The target was the bacterial ribonuclease VapC.

Target sequence: MILLDTNVLSALMRREADPVVVAWLDAQPPESIWTTAITVFEIRFGLEILAKGRKRKALEEAFASALAEDFDGRILAFDQAAADAAATIAARQREAGRTVEIRDVQIAGIAVARKATVTTRNTRHFAGTGITLIDPWAG

Starting nanobody, numbered sequentially along the chain: EVKLVESGGGLVQPGGSLRLSCAASGSISRFLTVGWYRQTPGKQRDLVADIVLEAYEQYGDSVKGRFTISRDNTKNTVYLQMNSLKPEDTAVYYCYGIDAFGREYWGQGTQVTVSS

The predicted pose of the binder on its target:
Amino acid sequence: MILLDTNVLSALMRREADPVVVAWLDAQPPESIWTTAITVFEIRFGLEILAKGRKRKALEEAFASALAEDFDGRILAFDQAAADAAATIAARQREAGRTVEIRDVQIAGIAVARKATVTTRNTRHFAGTGITLIDPWAG
Amino acid sequence: EVKLVESGGGLVQPGGSLRLSCAASGSISRFLTVGWYRQTPGKQRDLVADIVLEAYEQYGDSVKGRFTISRDNTKNTVYLQMNSLKPEDTAVYYCYGIDAFGREYWGQGTQVTVSS
């Protein structure tokens, strides 16, 4: 189970999708590719910030298509098990003197609860959480 | 918490170029959008350019084709390359960001003056 973070998913939504990310994704079992409700919120909020017009509409359609076709409804919720894990992670990050970003600990909590790998360009954001991380651009 | 600090403003002749920099005291990856607004006295701030979701650039109509926004996550810096500057580009330019919770972050502003 591999969770695509916001920056990975947004790279797939470009008019010309990032070839590094596409190649990496094509090498993965299709049923192993998931995202989270946290990422869905971030992308939808980012799209709401974009000026109305053809570019925003095209990205909205690309996102809806990706969710339906590439993920086939494989979107993990931030449920109670994820929340319990996220609270533990957040407390440990605070004790370590690190800045606690709520979206990061929520995604990490989902990953811990589901024993999933997180794919992101921002691997430093998850440092010390103990989750498995992949940066598709690093390979 | 996170501070945004602009630099690179100044006086330039029409047709000239300037490059603005915005240094963040923390990671700019925390922002859903980061970019630039400008304000002339007595007017509202106008969008110049921003990068949404680390990937999607947007530009104000008056600067399309002349200005280019970029970001360097390693340096926590956002750049605005301004070419073919016109007197109407004279303004205070503000670095700007919005995080995932809708919180707004603004720099102190840097003056750009385009005058012969």
């Amino acid at each position: 189970m591999i969770l695509l973070d916001t920056n990975v998913l947004s790279a797939l939504m470009r008019r010309e999708a990032d070839p590094v990310v596409v190649a990496w994704l094509d090498a993965q079992p299709p049923e192993s590719i998931w995202t989270t409700a946290i990422t869905v919120f971030e992308i939808r909020f980012g799209l709401e910030i974009l000026a109305k017009g053809r570019k925003r509409k095209a990205l909205e359609e690309a996102f809806a298509s990706a969710l339906a076709e590439d993920f086939d409804g494989r979107i993990l919720a931030f449920d109670q098990a994820a929340a319990d894990a996220a609270a533990t992670i957040a407390a440990r990050q605070r004790e370590a003197g690190r800045t606690v970003e709520i979206r990061d600990v929520q995604i990490a909590g989902i990953a811990v609860a589901r024993k999933a790998t997180v794919t992101t360009r921002n691997t430093r954001h998850f440092a010390g959480t103990g989750i498995t991380l992949i940066d598709p651009w690093a390979g | 918490e996170v501070k945004l600090v602009e630099s690179g403003g100044g006086l330039v002749q029409p047709g000239g170029s300037l490059r603005l920099s915005c240094a963040a005291s923390g990671s700019i990856s925390r922002f859903l959008t980061v970019g630039w607004y400008r304000q002339t006295p007595g007017k509202q701030r106008d969008l110049v350019a921003d990068i949404v979701l680390e990937a999607y650039e947007q530009y104000g109509d008056s600067v399309k084709g002349r200005f280019t926004i970029s970001r360097d996550n390693t340096k926590n810096t956002v750049y605005l390359q301004m070419n073919s500057l016109k007197p109407e580009d004279t303004a205070v330019y503000y670095c700007y960001g919005i995080d995932a919770f809708g919180r707004e972050y603004w720099g102190q502003g840097t003056q750009v003056t385009v005058s012969s």

Every structure here was computed, and every verdict on binding came from those predicted structures rather than from measurement.

## Mutant 1: L53S

Our model estimated that L53S diminished binding. The change replaced a hydrophobic side chain in the binder's CDR2 with a small polar one. Neither version docked convincingly, so no contact explained the drop, and the starting design remained the parent sequence.

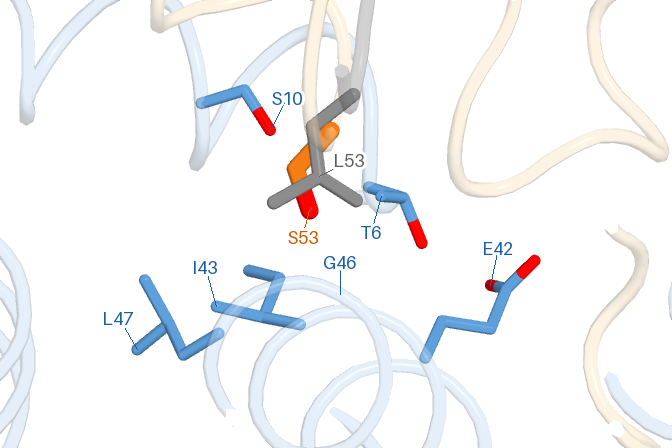
L53S near target Ser10, Ile43 and Gly46, with the old side chain gray, the new one orange and target residues blue. Only one of the repeated predictions is pictured each time, with dashes for its possible hydrogen bonds; a bond that most other predictions lack is treated as absent in the text.

## Mutant 2: L32G

Relative to the parent sequence, L32G weakened the predicted association. Glycine removed a CDR1 side chain and may have made the loop more flexible, but the binder's placement was too uncertain to tell.

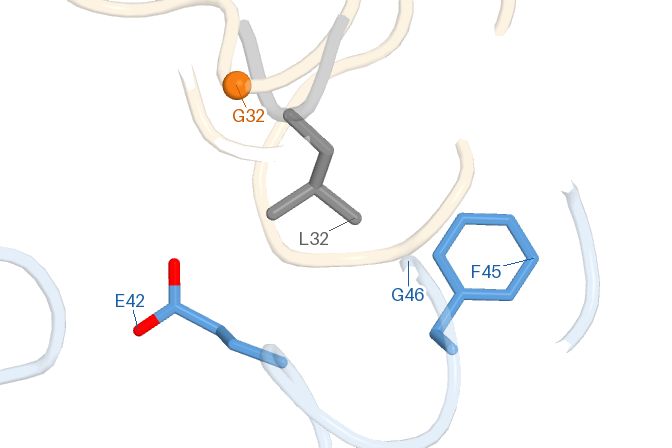
L32G near target Glu42, Phe45 and Gly46.

## Mutant 3: G102K

G102K seemed, in the model, to hurt binding. It put a long, positive side chain into CDR3, with no dependable contacts before or after.

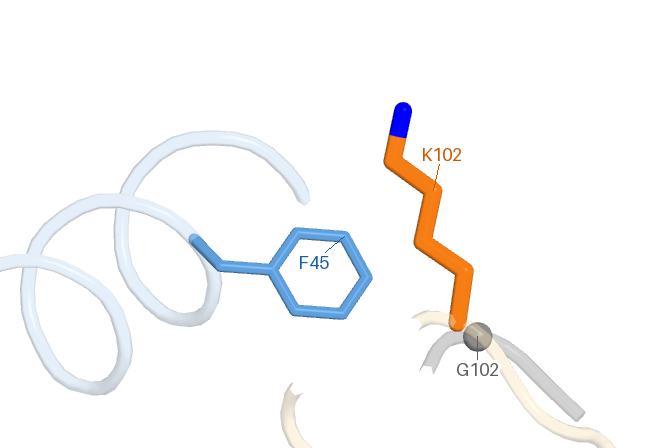
G102K near target Phe45.

## Mutant 4: Y56T

Introducing Y56T lowered the predicted affinity. This CDR2 change gave up an aromatic ring for a short, branched side chain, and the binding mode stayed unresolved.

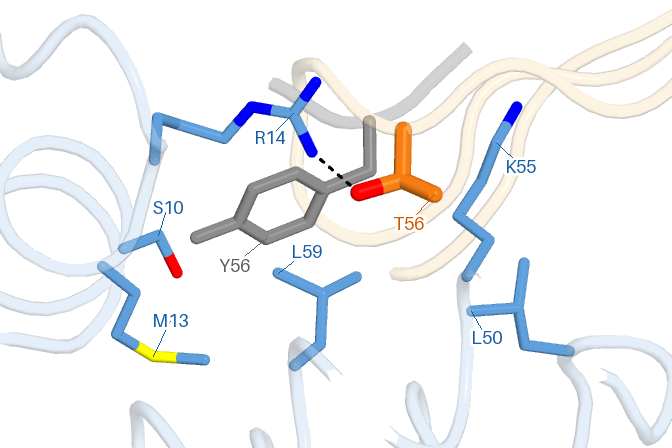
Y56T near target Met13, Arg14 and Leu59.

## Mutant 5: G102W

With G102W present, the binder's hold was expected to loosen. Tryptophan and lysine had now both fallen short of glycine here. Perhaps CDR3 needed a small or flexible residue, though no reliable structure supported that guess.

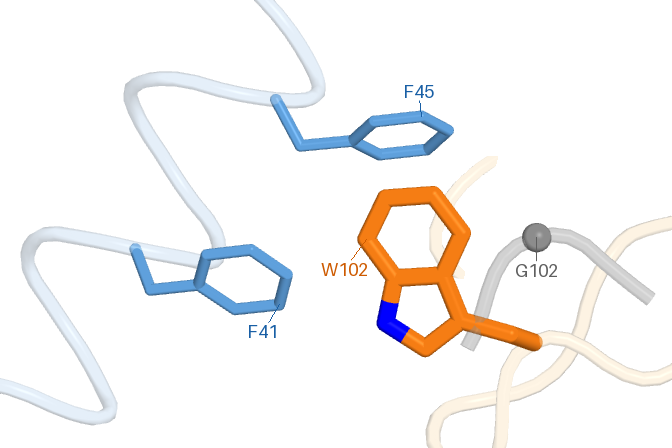
G102W near target Phe41 and Phe45.

## Mutant 6: Y56V/F101L

Predicted binding after Y56V/F101L was worse than that of the parent sequence. CDR2 and CDR3 each lost an aromatic ring, and with no trustworthy complex, neither change could be singled out.

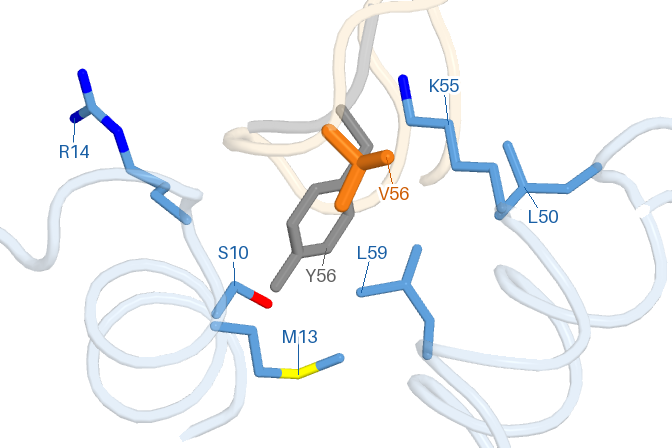
Y56V near target Met13, Arg14 and Leu59.

## Mutant 7: Y56S

Our model estimated that Y56S reduced binding. Again the binder found no clear position. Serine, like threonine, kept a hydroxyl but lacked the ring, hinting that the ring was the useful part of the binder's Tyr56.

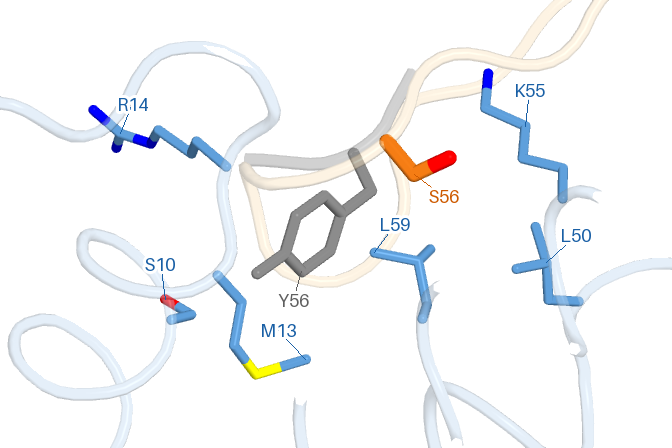
Y56S near target Met13, Arg14 and Leu59.

## Mutant 8: R30K/G102K

Compared with the parent sequence, R30K/G102K weakened the computed association. The CDR1 change preserved a positive charge, and the docking remained doubtful. Since G102K had already fared poorly alone, we learned little about R30K.

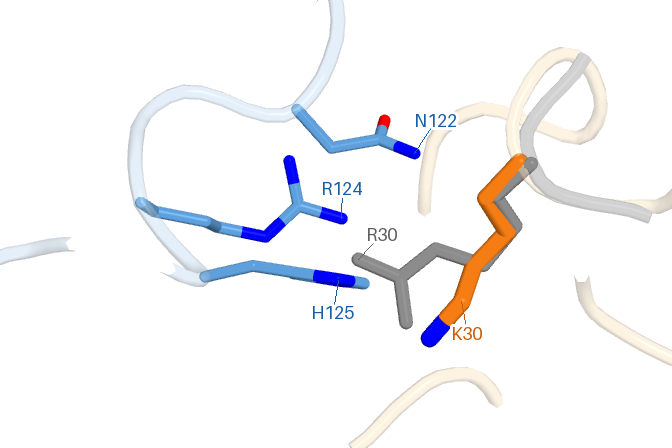
R30K near target Asn122, Arg124 and His125, with the old binder superimposed on the new pose.

## Mutant 9: L32W

L32W appeared to harm predicted binding. There were no credible contacts to interpret, but both glycine and tryptophan had now trailed leucine, suggesting that this CDR1 position preferred a medium-sized side chain.

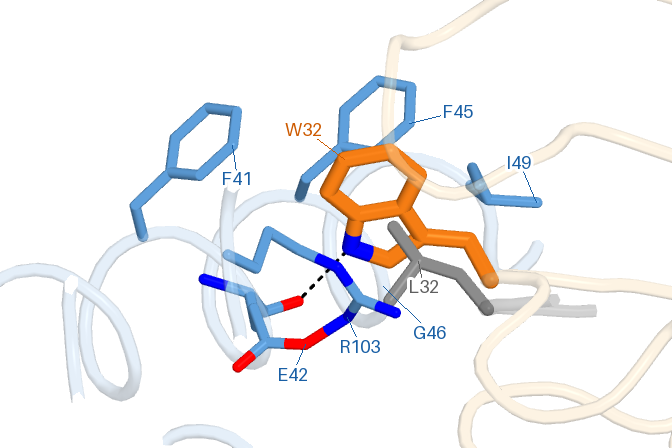
L32W near target Glu42, Phe45 and Ile49.

## Mutant 10: A55E/Y56F

Introducing A55E/Y56F greatly raised the predicted affinity, and a defined complex emerged for the first time. In CDR2, the binder's Glu55 lay against the target's Ser10, Ala11 and Arg14, forming a salt bridge with the arginine. The binder's Phe56 nestled among the target's Ser10, Met13, Arg14 and Leu59.

The chemistry was plausible: an acid met a positive charge, and a ring without tyrosine's hydroxyl met a largely hydrophobic patch. Neither change was tested alone, so the credit belonged to the pair. This mutant became the parent sequence.

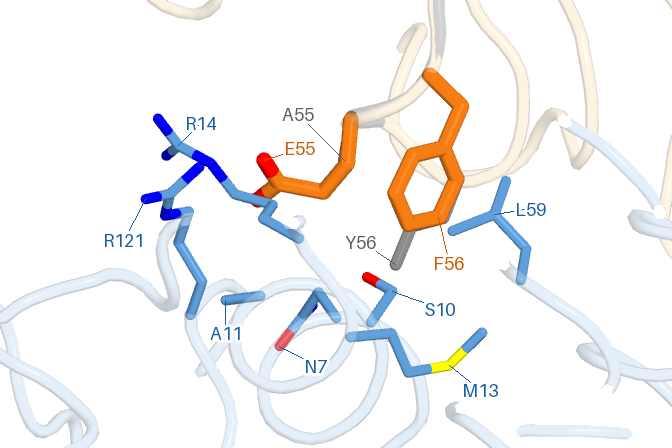
A55E/Y56F near target Ser10, Ala11, Met13, Arg14 and Leu59.

## Mutant 11: Q58R

With Q58R, the binder's grip was predicted to loosen sharply. Its CDR2 residue Gln58 had rested against the target's Leu50 and hydrogen-bonded to the backbone of Ala51. With arginine, the model could no longer place the binder reliably. The longer, charged side chain probably could not reproduce that close fit, so we kept glutamine.

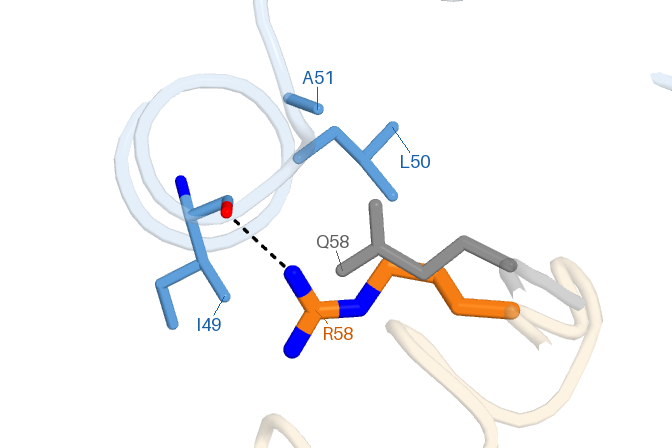
Q58R near target Ile49, Leu50 and Ala51.

## Mutant 12: F56I/E57W

Modelled binding after F56I/E57W was far worse than that of the parent sequence. The binder's Phe56 had occupied the patch around the target's Met13 and Leu59, while its Glu57 had made a backbone hydrogen bond to the target's Lys55. The mutant had no well-defined complex. Losing the ring fitted the earlier results at position 56, but the bulky tryptophan could equally have been responsible.

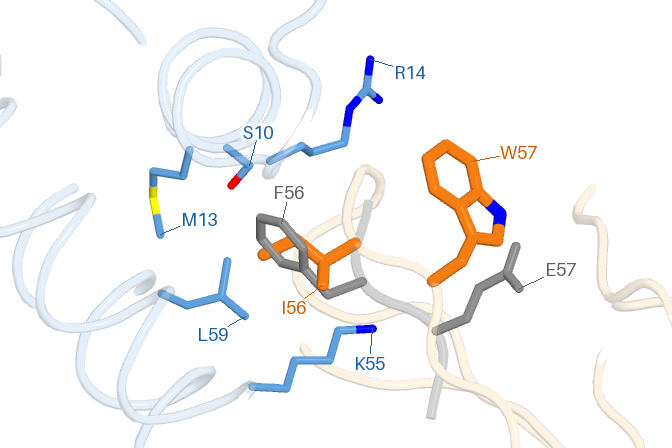
F56I/E57W near target Met13, Arg14, Lys55 and Leu59.

## Mutant 13: A100S

Our model estimated that A100S boosted binding. In CDR3, the binder's Ala100 had simply sat against the target's Glu42. Serine kept that contact and added a hydrogen bond, probably because a hydroxyl could serve the carboxylate while adding little bulk. We carried A100S into the parent sequence.

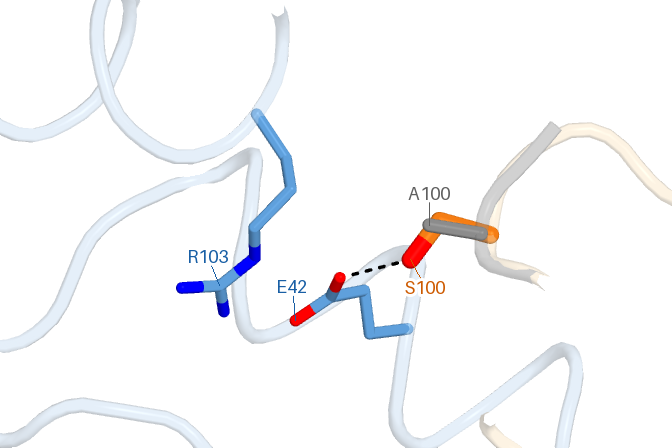
A100S near target Glu42 and Arg103.

## Mutant 14: L32I

Relative to the parent sequence, L32I strengthened the predicted association. Both leucine and isoleucine touched the target's Glu42 and Phe45, and elsewhere the binder's Phe56 lost contact with the target's Ser10. These contacts did not explain the gain, though isoleucine's different branching may have fitted the surface better. L32I joined the parent sequence.

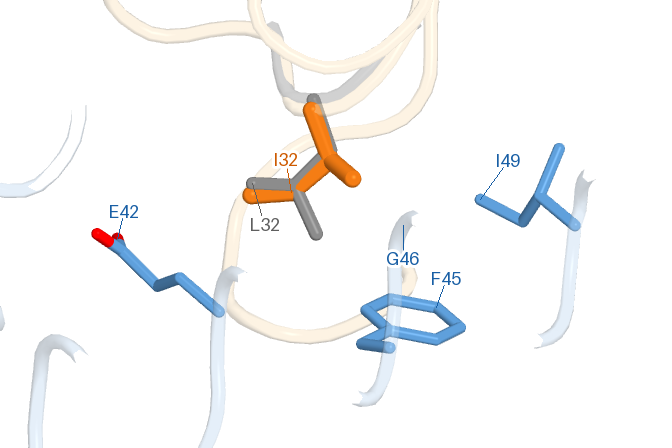
L32I near target Glu42, Phe45 and Ile49.

## Mutant 15: D50P

D50P seemed, by prediction, to hurt binding. The binder's Asp50 in CDR2 had only grazed the target's Ile49, and proline made no lasting contact. Farther away, the binder's Phe56 regained the target's Ser10, while its Ser27 lost a hydrogen bond to the target's His125. Such distant effects suggested that proline had altered the backbone and shifted the binder. Asp50 stayed.

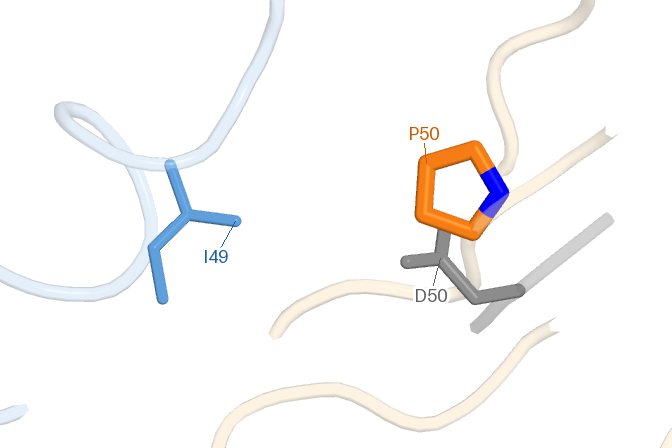
D50P near target Ile49.

## Mutant 16: S27H

Introducing S27H left the predicted affinity about the same. The binder's Ser27, in CDR1, had touched and hydrogen-bonded to the target's His125, whereas histidine did both with the target's Arg124. One polar partner had apparently replaced another at little cost or gain, and the parent sequence kept its serine.

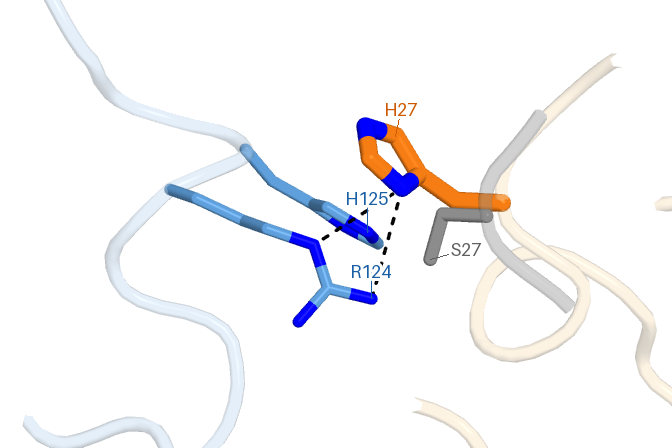
S27H near target Arg124 and His125.

## Mutant 17: I32V

With I32V in place, the binder's hold was expected to slacken. Valine still met the target's Phe45 but no longer reached Glu42, as isoleucine had. Together with the glycine and tryptophan mutants, this suggested a narrow size preference, met by leucine and better by isoleucine. We retained Ile32.

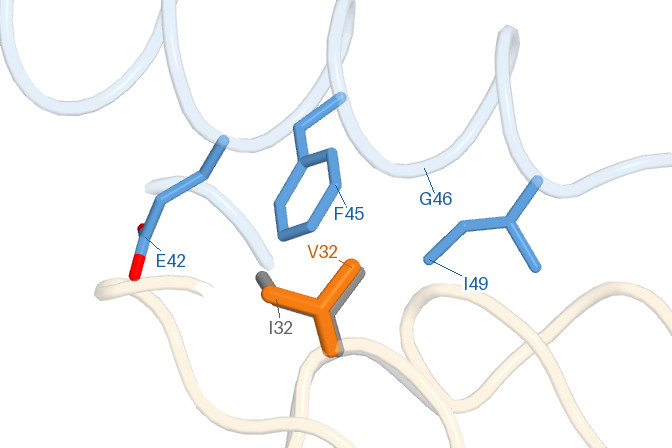
I32V near target Glu42 and Phe45.

## Mutant 18: S100R

Predicted binding after S100R was much worse than that of the parent sequence. In place of serine's hydrogen bond to the target's Glu42, arginine formed salt bridges with Glu42 and Asp104. However, it also pressed against the target's positively charged Arg103, and the binder's Ser27 lost its hydrogen bond to the target's His125. Repulsion and extra bulk probably outweighed the salt bridges, in a spot that had accommodated alanine and serine. The change was not kept.

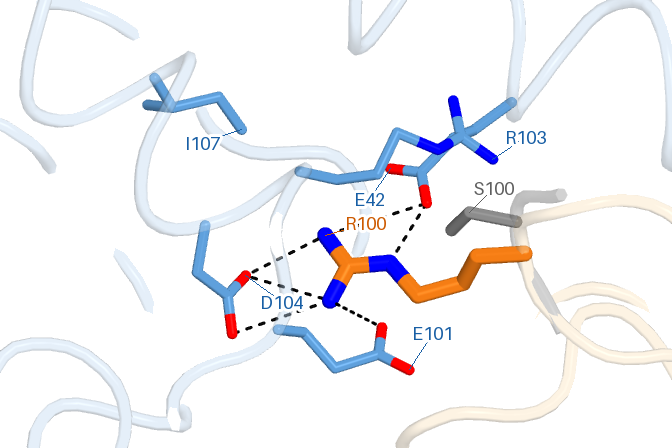
S100R near target Glu42, Arg103 and Asp104.

## What the predictions favored

The best design carried L32I/A55E/Y56F/A100S. It was predicted to bind far better than the starting nanobody, with moderate confidence in the modelled interface.

Final sequence: EVKLVESGGGLVQPGGSLRLSCAASGSISRFITVGWYRQTPGKQRDLVADIVLEEFEQYGDSVKGRFTISRDNTKNTVYLQMNSLKPEDTAVYYCYGIDSFGREYWGQGTQVTVSS

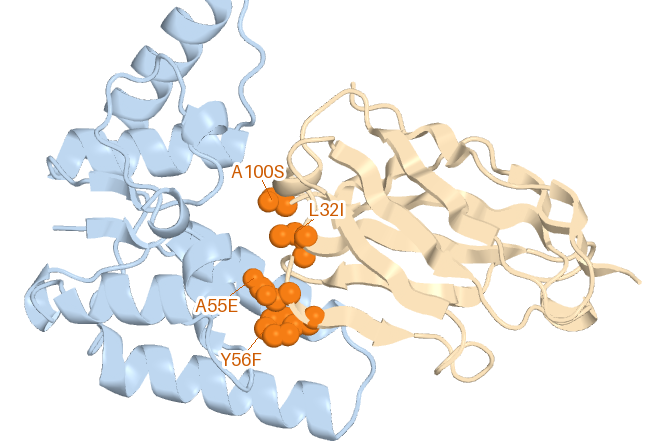
The final complex, with the target pale blue, the binder pale orange and the side chains changed by L32I/A55E/Y56F/A100S as orange spheres.

In CDR2, the predictions favored an acid at position 55, facing the target's Arg14, together with phenylalanine at 56, against the target's Met13, Arg14, Lys55 and Leu59. Glutamine suited position 58, where it reached the target's backbone at Ala51.

Along the target's helical stretch from Glu42 to Leu50, the modelled interface was largely hydrophobic. The binder's Ile32 and Ile98 met Phe45, its Thr33 met Ile49, its Val52 met Gly46 and Leu50, and its Leu53 met Ile43 and Gly46. The target's Glu42 was best served by a small hydrogen-bond donor, the binder's Ser100.

Elsewhere, the binder's Arg30 formed a salt bridge with the target's Glu101, and its Phe101 lay against the target's Ile102 and Arg103, although neither binder residue was changed alone. Position 27 accepted either serine or histidine.

The predictions argued against arginine at binder positions 58 and 100, proline at 50, serine at 53, and lysine or tryptophan at 102. They also disfavored giving up the ring at 56, or making position 32 smaller or much larger than isoleucine.